Client: The target is a bacterial RNA polymerase sigma factor 70 region 4 type 2 domain-containing protein.

Target sequence: MSAVIASEAARARMMMEQLPEKQRLAIAFRIDEGMSFREVGEMIGSSESAARVNYFHGIRRLRDLME

Starting nanobody: QVQLQESGGGLVQAGGSLRLSCAASERIPPDYYVGWFRQAPGREREFLAQILWIGALTYYAESVKDRTTISRDNAKNTVYLEMNNLNADDTGIYFCAARDSALGDGLSGWDYWGQGTQVTVSS

The two are predicted to dock like this:
């Protein structure tokens, strides 16, 4: 399969599968659903601050994977 | 600090399309959103769409998502907004804005704003 077929967003979502679950979910709820960190926390069973930390670490790891 | 400048506004026929550009003065960090808003006279600024720089991951306001596309060109440090099937309700000043995606919640945390570009839809 050539890389020309996959969009940049599709690549990012494939790389997100390599993240720890709470980090992946925090990104997905924040980005795809437009949720506040309080709402993300409610969805993943964590506090607002823990959701923000998971998001922060998830985004940094995603950046590294996409390079 | 990032400076944003919109372009591409003007007079557009109803049923037509707009394509706006938002050029950033500096490289957009991977963890930033760039987004588009609009403001009709006498109304509050309305969120339209945003794009996370890393992965070009998008999110759209429900009211416009069926006819709107946000995209970006990393090499040009530029974000684009396309909106189709325009009508008079789409008239207003269109703004681009940027924020750290990890800071703030909802629409209120946008720290950097362009000056806006006028779009006027005529019948």
């Amino acid at each position: 399969m050539s890389a020309v077929i996959a969009s940049e967003a599709a690549r990012a979502r494939m790389m997100m599968e390599q993240l720890p679950e709470k980090q992946r979910l925090a990104i997905a709820f924040r980005i795809d659903e437009g949720m506040s960190f309080r709402e993300v926390g409610e969805m993943i069973g964590s506090s607002e601050s823990a959701a923000r930390v998971n998001y922060f670490h998830g985004i940094r790891r995603l950046r590294d994977l996409m390079e | 600090q990032v400076q944003l400048q919109e372009s591409g506004g003007g007079l557009v026929q109803a049923g037509g399309s707009l394509r706006l550009s938002c050029a950033a003065s500096e490289r957009i960090p991977p963890d930033y959103y760039v987004g588009w808003f609009r403001q009709a006279p006498g109304r509050e600024r309305e969120f339209l769409a945003q794009i996370l720089w890393i992965g070009a991951l998008t999110y759209y306001a429900e009211s416009v998502k069926d006819r709107t596309t946000i995209s970006r060109d990393n090499a040009k440090n530029t974000v684009y907004l396309e909106m189709n099937n325009l009508n008079a309700d789409d008239t207003g000043i269109y703004f681009c804005a940027a924020r750290d995606s990890a800071l703030g919640d909802g629409l209120s945390g946008w720290d950097y704003w362009g000056q806006g570009t006028q779009v006027t839809v005529s019948s």

Consultant: Every structure and binding effect here is computed, with nothing measured.

Client: For the first round, I'm thinking about Gly55→Ala in the binder's CDR2, numbering sequentially along the chain. Worth it?

Consultant: Probably not; binding is predicted to fall. Alanine keeps glycine's backbone hydrogen bond to the backbone of target Ala9, but neighbouring binder Ile54 loses contact with target Met66. Even an added methyl group may be enough to nudge this loop.

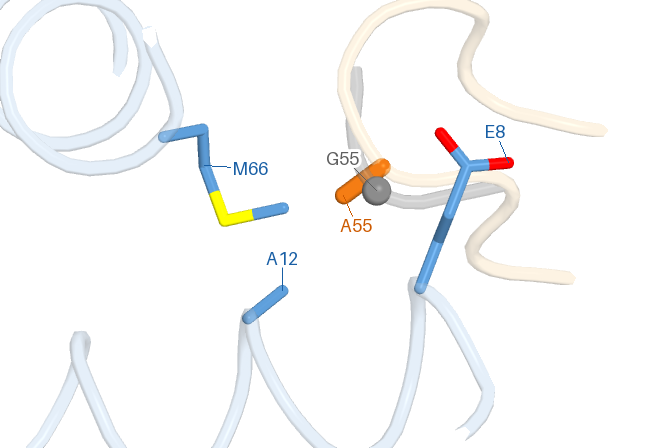
Gly55→Ala, with the old residue in gray, the new in orange, and target Glu8, Ala12 and Met66 in blue. In every panel, a dashed line is a polar contact in that particular model; the text follows the consensus of the predictions, so the two can differ.

Client: Does pairing Leu57→Phe in CDR2 with Asp105→Asn in CDR3 undermine what the starting design does well?

Consultant: Yes, predicted binding drops sharply. Phe57 keeps leucine's contacts with target Ala9, Ala12, Arg13 and Ile31 and adds Met16 and Leu62. Neutral Asn105, however, gives up aspartate's salt bridge to target Arg30 and its hydrogen bond to the Phe37 backbone. Binder Tyr33 and Tyr59 also lose some packing. The missing charge is a plausible cause, but this round cannot separate the swaps.

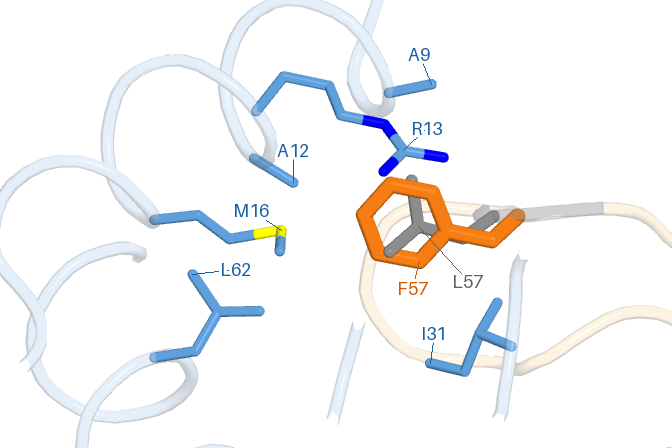
Leu57→Phe with target Ala9, Ala12, Arg13, Met16, Ile31 and Leu62.

Client: Tighter or looser binding after Gly55→Phe?

Consultant: Looser, by prediction. The ring reaches a largely hydrophobic patch including target Met16, Ile27, Ile31 and Leu62, but the backbone bond to Ala9 disappears and the binder shifts. Binder Asn74 gains a hydrogen bond to target Glu8, while binder Tyr33, Ile54 and Leu57 lose existing contacts. The new packing apparently doesn't repay the disruption.

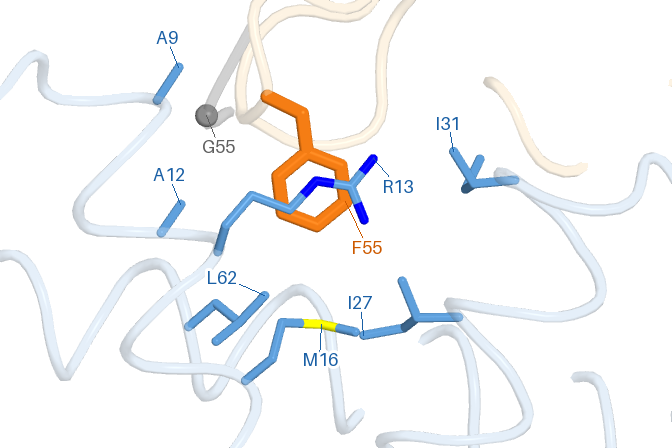
Gly55→Phe with target Ala9, Met16, Ile27, Ile31 and Leu62.

Client: Is Leu52→Phe in CDR2 worth a try?

Consultant: Probably not; a large loss of binding is predicted. Leucine rests against target Ile31, whereas with phenylalanine the binder has no reliable placement. A rigid ring may not fit where the branched chain does, though there are no dependable new contacts to show it.

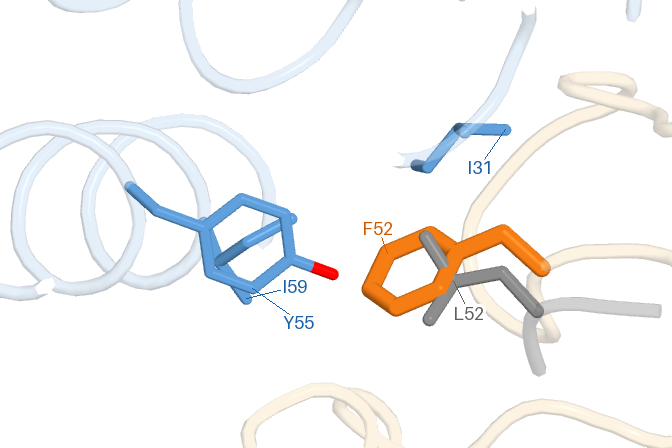
Leu52→Phe with target Ile31, Tyr55 and Ile59.

Client: Does Ala56→His, also in CDR2, undermine the running best?

Consultant: Yes, it is expected to weaken binding greatly. Alanine only grazes target Glu8 and Ala9. Histidine leans on target Ile5, and the backbone bond between binder Gly55 and target Ala9 is lost. I infer that the larger side chain pushes the loop off that helix.

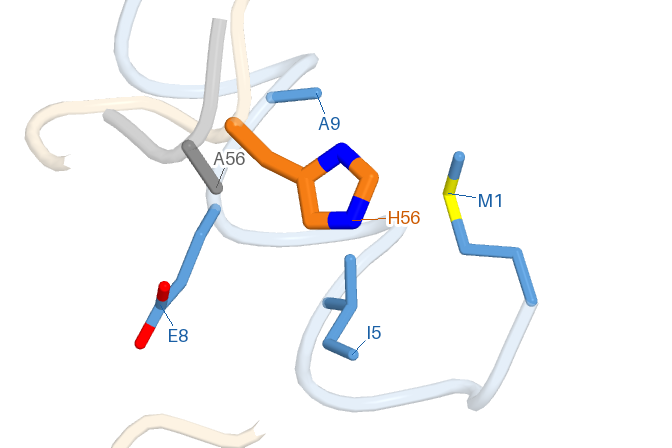
Ala56→His with target Met1, Ile5, Glu8 and Ala9.

Client: Tighter or looser after Arg99→Val in CDR3?

Consultant: Neither, really, in the predictions. Arginine sits near the similarly positive target Arg30, and valine makes no consistent target contact. Removing that pairing sounds helpful, but the repulsion may cost little. The starting design remains the running best.

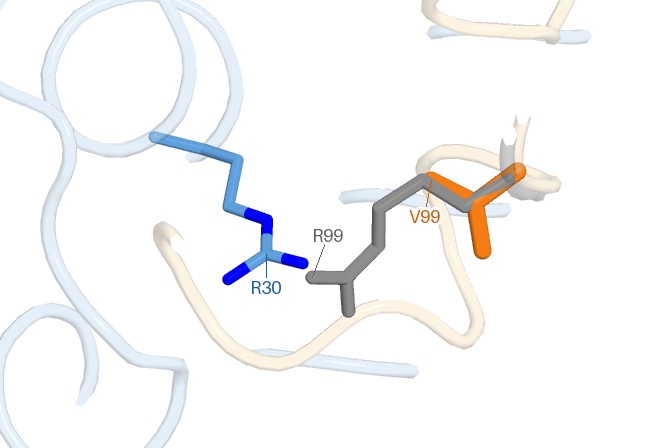
Arg99→Val with target Arg30.

Client: What about Asp105→Lys for the binder? Worth it?

Consultant: Probably not; binding is predicted to fall steeply. Aspartate pairs with target Arg30 and touches Ser36, though it also lies near the negative Glu48. The lysine variant yields no trustworthy bound arrangement. Together with the asparagine round, this suggests that complementing Arg30 matters more than escaping Glu48.

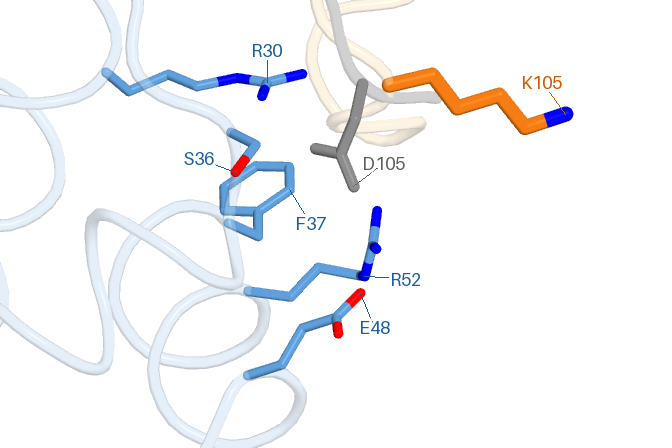
Asp105→Lys, overlaid on the earlier design's pose, with target Arg30, Ser36, Phe37, Glu48 and Arg52.

Client: Does Tyr33→Phe in CDR1 undermine what the running best already does well?

Consultant: No, it builds on it, with stronger binding predicted. Both rings sit against target Ile31, so that contact doesn't explain the gain. Dropping the hydroxyl may spare the cost of burying a polar group beside a hydrophobic one. Phe33 joins the running best.

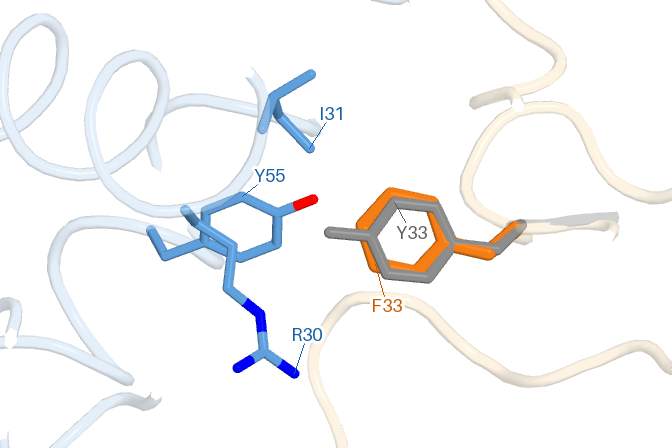
Tyr33→Phe with target Arg30, Ile31 and Tyr55.

Client: With Phe33 in place, tighter or looser after Gly55→Ala?

Consultant: Looser again, as modelled. This time alanine loses the backbone bond to target Ala9 and merely brushes that helix, while binder Leu57 loses contact with target Ala12. Glycine's small size or backbone flexibility seems important for a close approach.

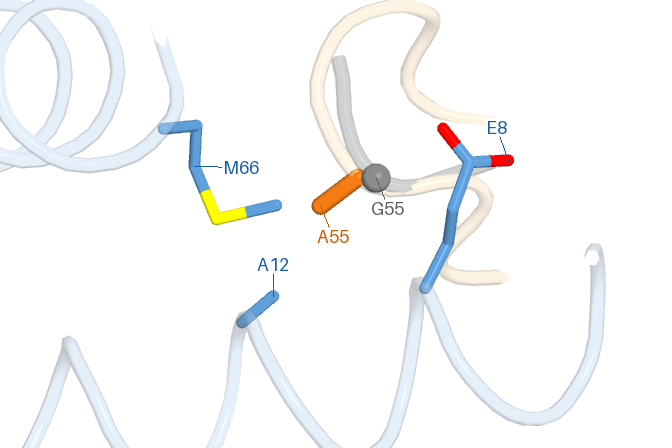
Gly55→Ala with target Glu8, Ala12 and Met66.

Client: I'm considering Ile54→Leu in CDR2. Worth it?

Consultant: Probably, yes. A gain in binding is predicted. Either residue lies against target Leu62, Arg63 and Met66, and binder Asp31 actually loses contact with target Ile59, so the contacts offer no clear reason. Leucine branches farther from the backbone and may settle more comfortably against this helix. Leu54 is carried forward.

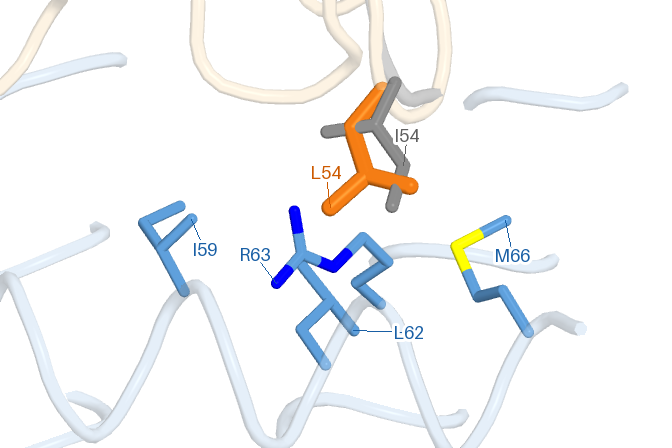
Ile54→Leu with target Ile59, Leu62, Arg63 and Met66.

Client: Does Ala102→Val in CDR3 undercut the running best?

Consultant: No, predicted binding keeps pace. Valine retains the backbone hydrogen bond to target Arg52 and the contact with Tyr55, and adds packing against Arg52 and Phe56. Touching more surface brings no clear advantage here, so the running best keeps alanine.

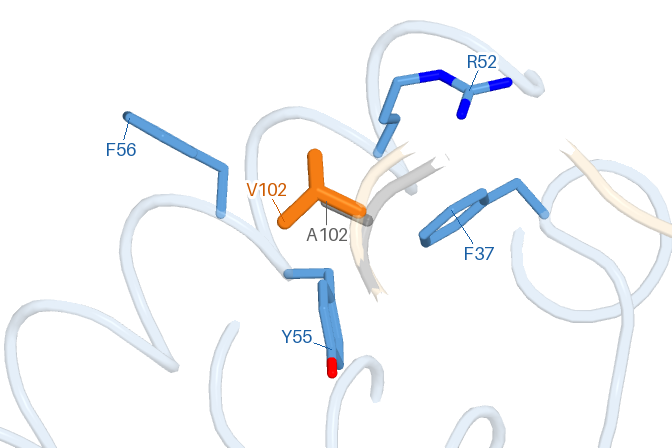
Ala102→Val with target Phe37, Arg52, Tyr55 and Phe56.

Client: Tighter or looser after Leu52→Trp?

Consultant: Much looser, the model predicts. Tryptophan extends beyond target Ile31 to Ile59 and Leu62, and binder Asp31 gains a salt bridge to target Arg63. But binder Leu54 loses its hold on target Leu62. The bulky ring may crowd a neighbour out of its place.

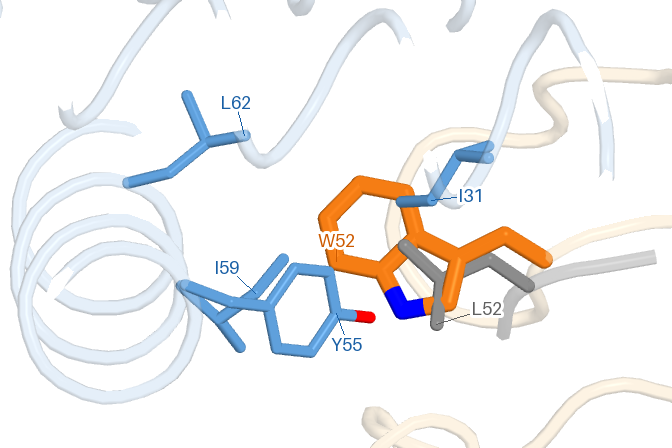
Leu52→Trp with target Ile31, Tyr55, Ile59 and Leu62.

Client: Would Leu52→Tyr be worthwhile?

Consultant: Probably not; far weaker binding is expected. Leucine's contact with target Ile31 gives way to a complex too uncertain to interpret. Phenylalanine, tryptophan and tyrosine all fare badly here, which points to size or shape more than polarity.

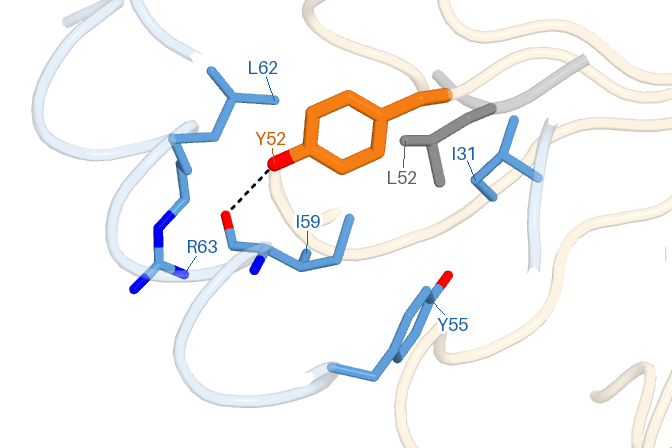
Leu52→Tyr with target Ile31, Tyr55, Ile59, Leu62 and Arg63.

Client: Do Pro30→Leu in CDR1 and Tyr59→His in CDR2 together undermine the running best?

Consultant: No, computed binding stays about level. Leu30 touches target Arg63 as proline does. His59 keeps tyrosine's contacts with target Glu33 and Gly34, and trades packing on Asp32 for a hydrogen bond to its backbone. Binder Leu54 also reaches target Ile59. The swaps could each be neutral or could cancel out, and neither is kept.

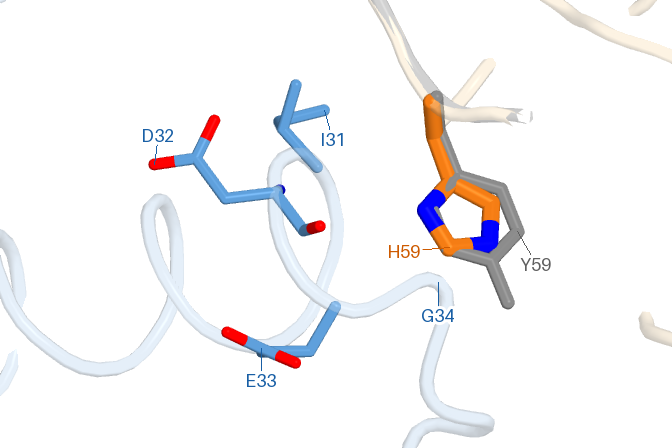
Tyr59→His with target Ile31, Asp32, Glu33 and Gly34.

Client: Tighter or looser with Gly55→Phe plus Ser101→Phe in CDR3?

Consultant: Far looser by prediction, and the binder cannot be placed with confidence. Ser101 hydrogen-bonds to target Tyr55 and, through its backbone, to target Arg30. Phenylalanine replaces its small hydroxyl side chain with nonpolar bulk. Gly55→Phe is already unfavorable in the starting design, where it breaks the bond to target Ala9, so each swap's share is unclear.

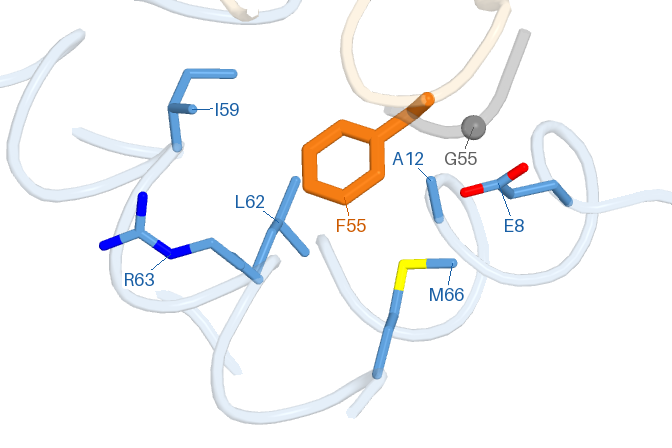
Gly55→Phe with target Glu8, Ala12, Ile59, Leu62, Arg63 and Met66.

Client: I'm thinking about Leu57→Trp. Worth it?

Consultant: Probably not; the predicted loss of binding is large. Compared with leucine, tryptophan gains target Met16 and Leu62 but loses Ala9, and binder Tyr59 comes away from target Asp32. New contacts by binder Asp31 and Ala102 don't make up for it. The Phe57 variant loses the same Asp32 contact, hinting that a ring here disturbs how CDR2 sits.

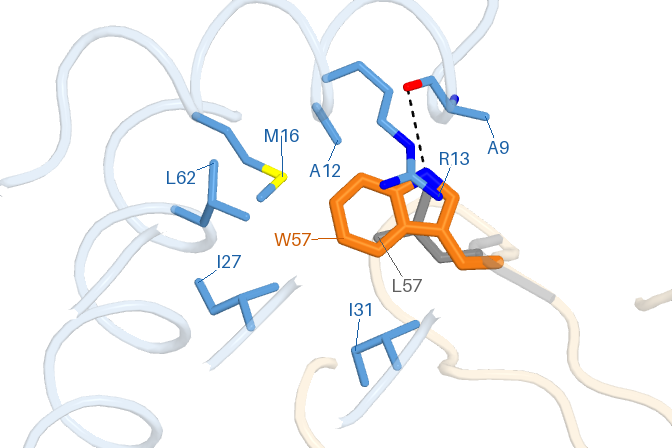
Leu57→Trp with target Ala9, Ala12, Arg13, Met16, Ile31 and Leu62.

Client: Does combining Pro30→Tyr with Ala102→Val undermine the running best?

Consultant: No, it builds on it: binding is predicted to improve, and both swaps are kept. Tyr30 preserves proline's contact with target Arg63, adds a hydrogen bond to it, and reaches target Ile59. Val102 again adds packing against target Arg52 and Phe56. Since valine alone makes little difference, tyrosine probably supplies the gain, though it may depend on having valine too.

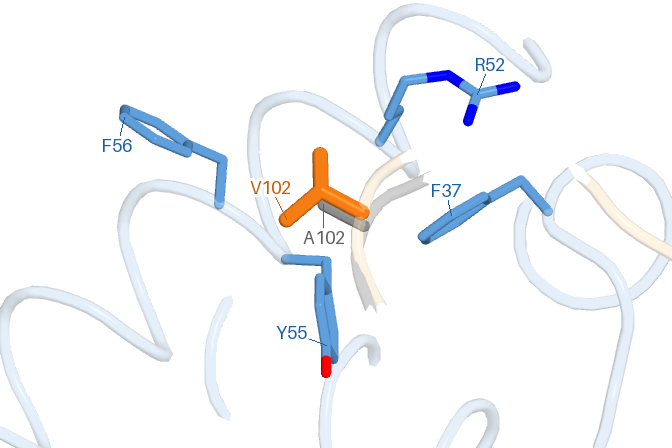
Ala102→Val with target Phe37, Arg52, Tyr55 and Phe56.

Client: Which design comes out best overall?

Consultant: The one carrying Pro30→Tyr, Tyr33→Phe, Ile54→Leu and Ala102→Val. It is predicted to bind far better than the start, with a confidently modelled interface.

Final sequence: QVQLQESGGGLVQAGGSLRLSCAASERIPYDYFVGWFRQAPGREREFLAQILWLGALTYYAESVKDRTTISRDNAKNTVYLEMNNLNADDTGIYFCAARDSVLGDGLSGWDYWGQGTQVTVSS

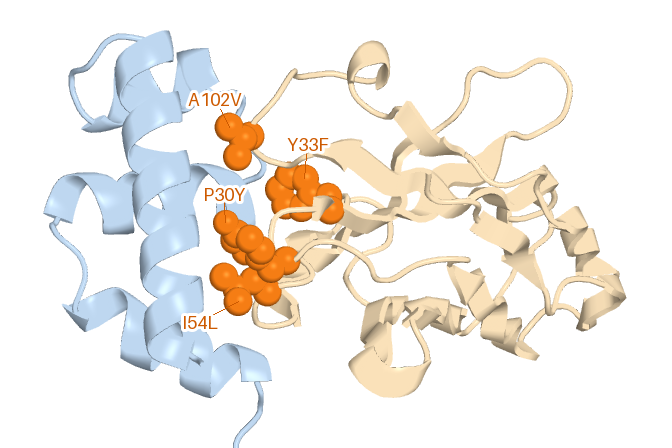
The whole final complex, with the target in pale blue, the binder in pale orange, and side chains that differ from the start as orange spheres.

Client: So what does this target want from a binder?

Consultant: The predictions favor closely fitted hydrophobic side chains. Binder Phe33, Leu52 and Leu57 gather around target Ile31, while binder Leu54 covers target Leu62, Arg63 and Met66. Tyrosine at binder position 30 offers both a ring and a hydrogen bond to target Arg63, and is favored alongside Val102.

They also favor preserving the polar anchors: glycine at binder position 55 for its backbone bond to target Ala9, and a negative charge at binder position 105 for target Arg30. The best design also retains backbone bonds from binder Ser101 and Gly104 to that arginine, and a salt bridge from framework Arg72 to target Glu8, though no round isolates these.

The swaps to avoid in the binder, by these predictions, are aromatic rings at 52, tryptophan and possibly phenylalanine at 57, added bulk at 55 or 56, and a positive charge at 105. Extra contacts tend not to help when they displace existing ones.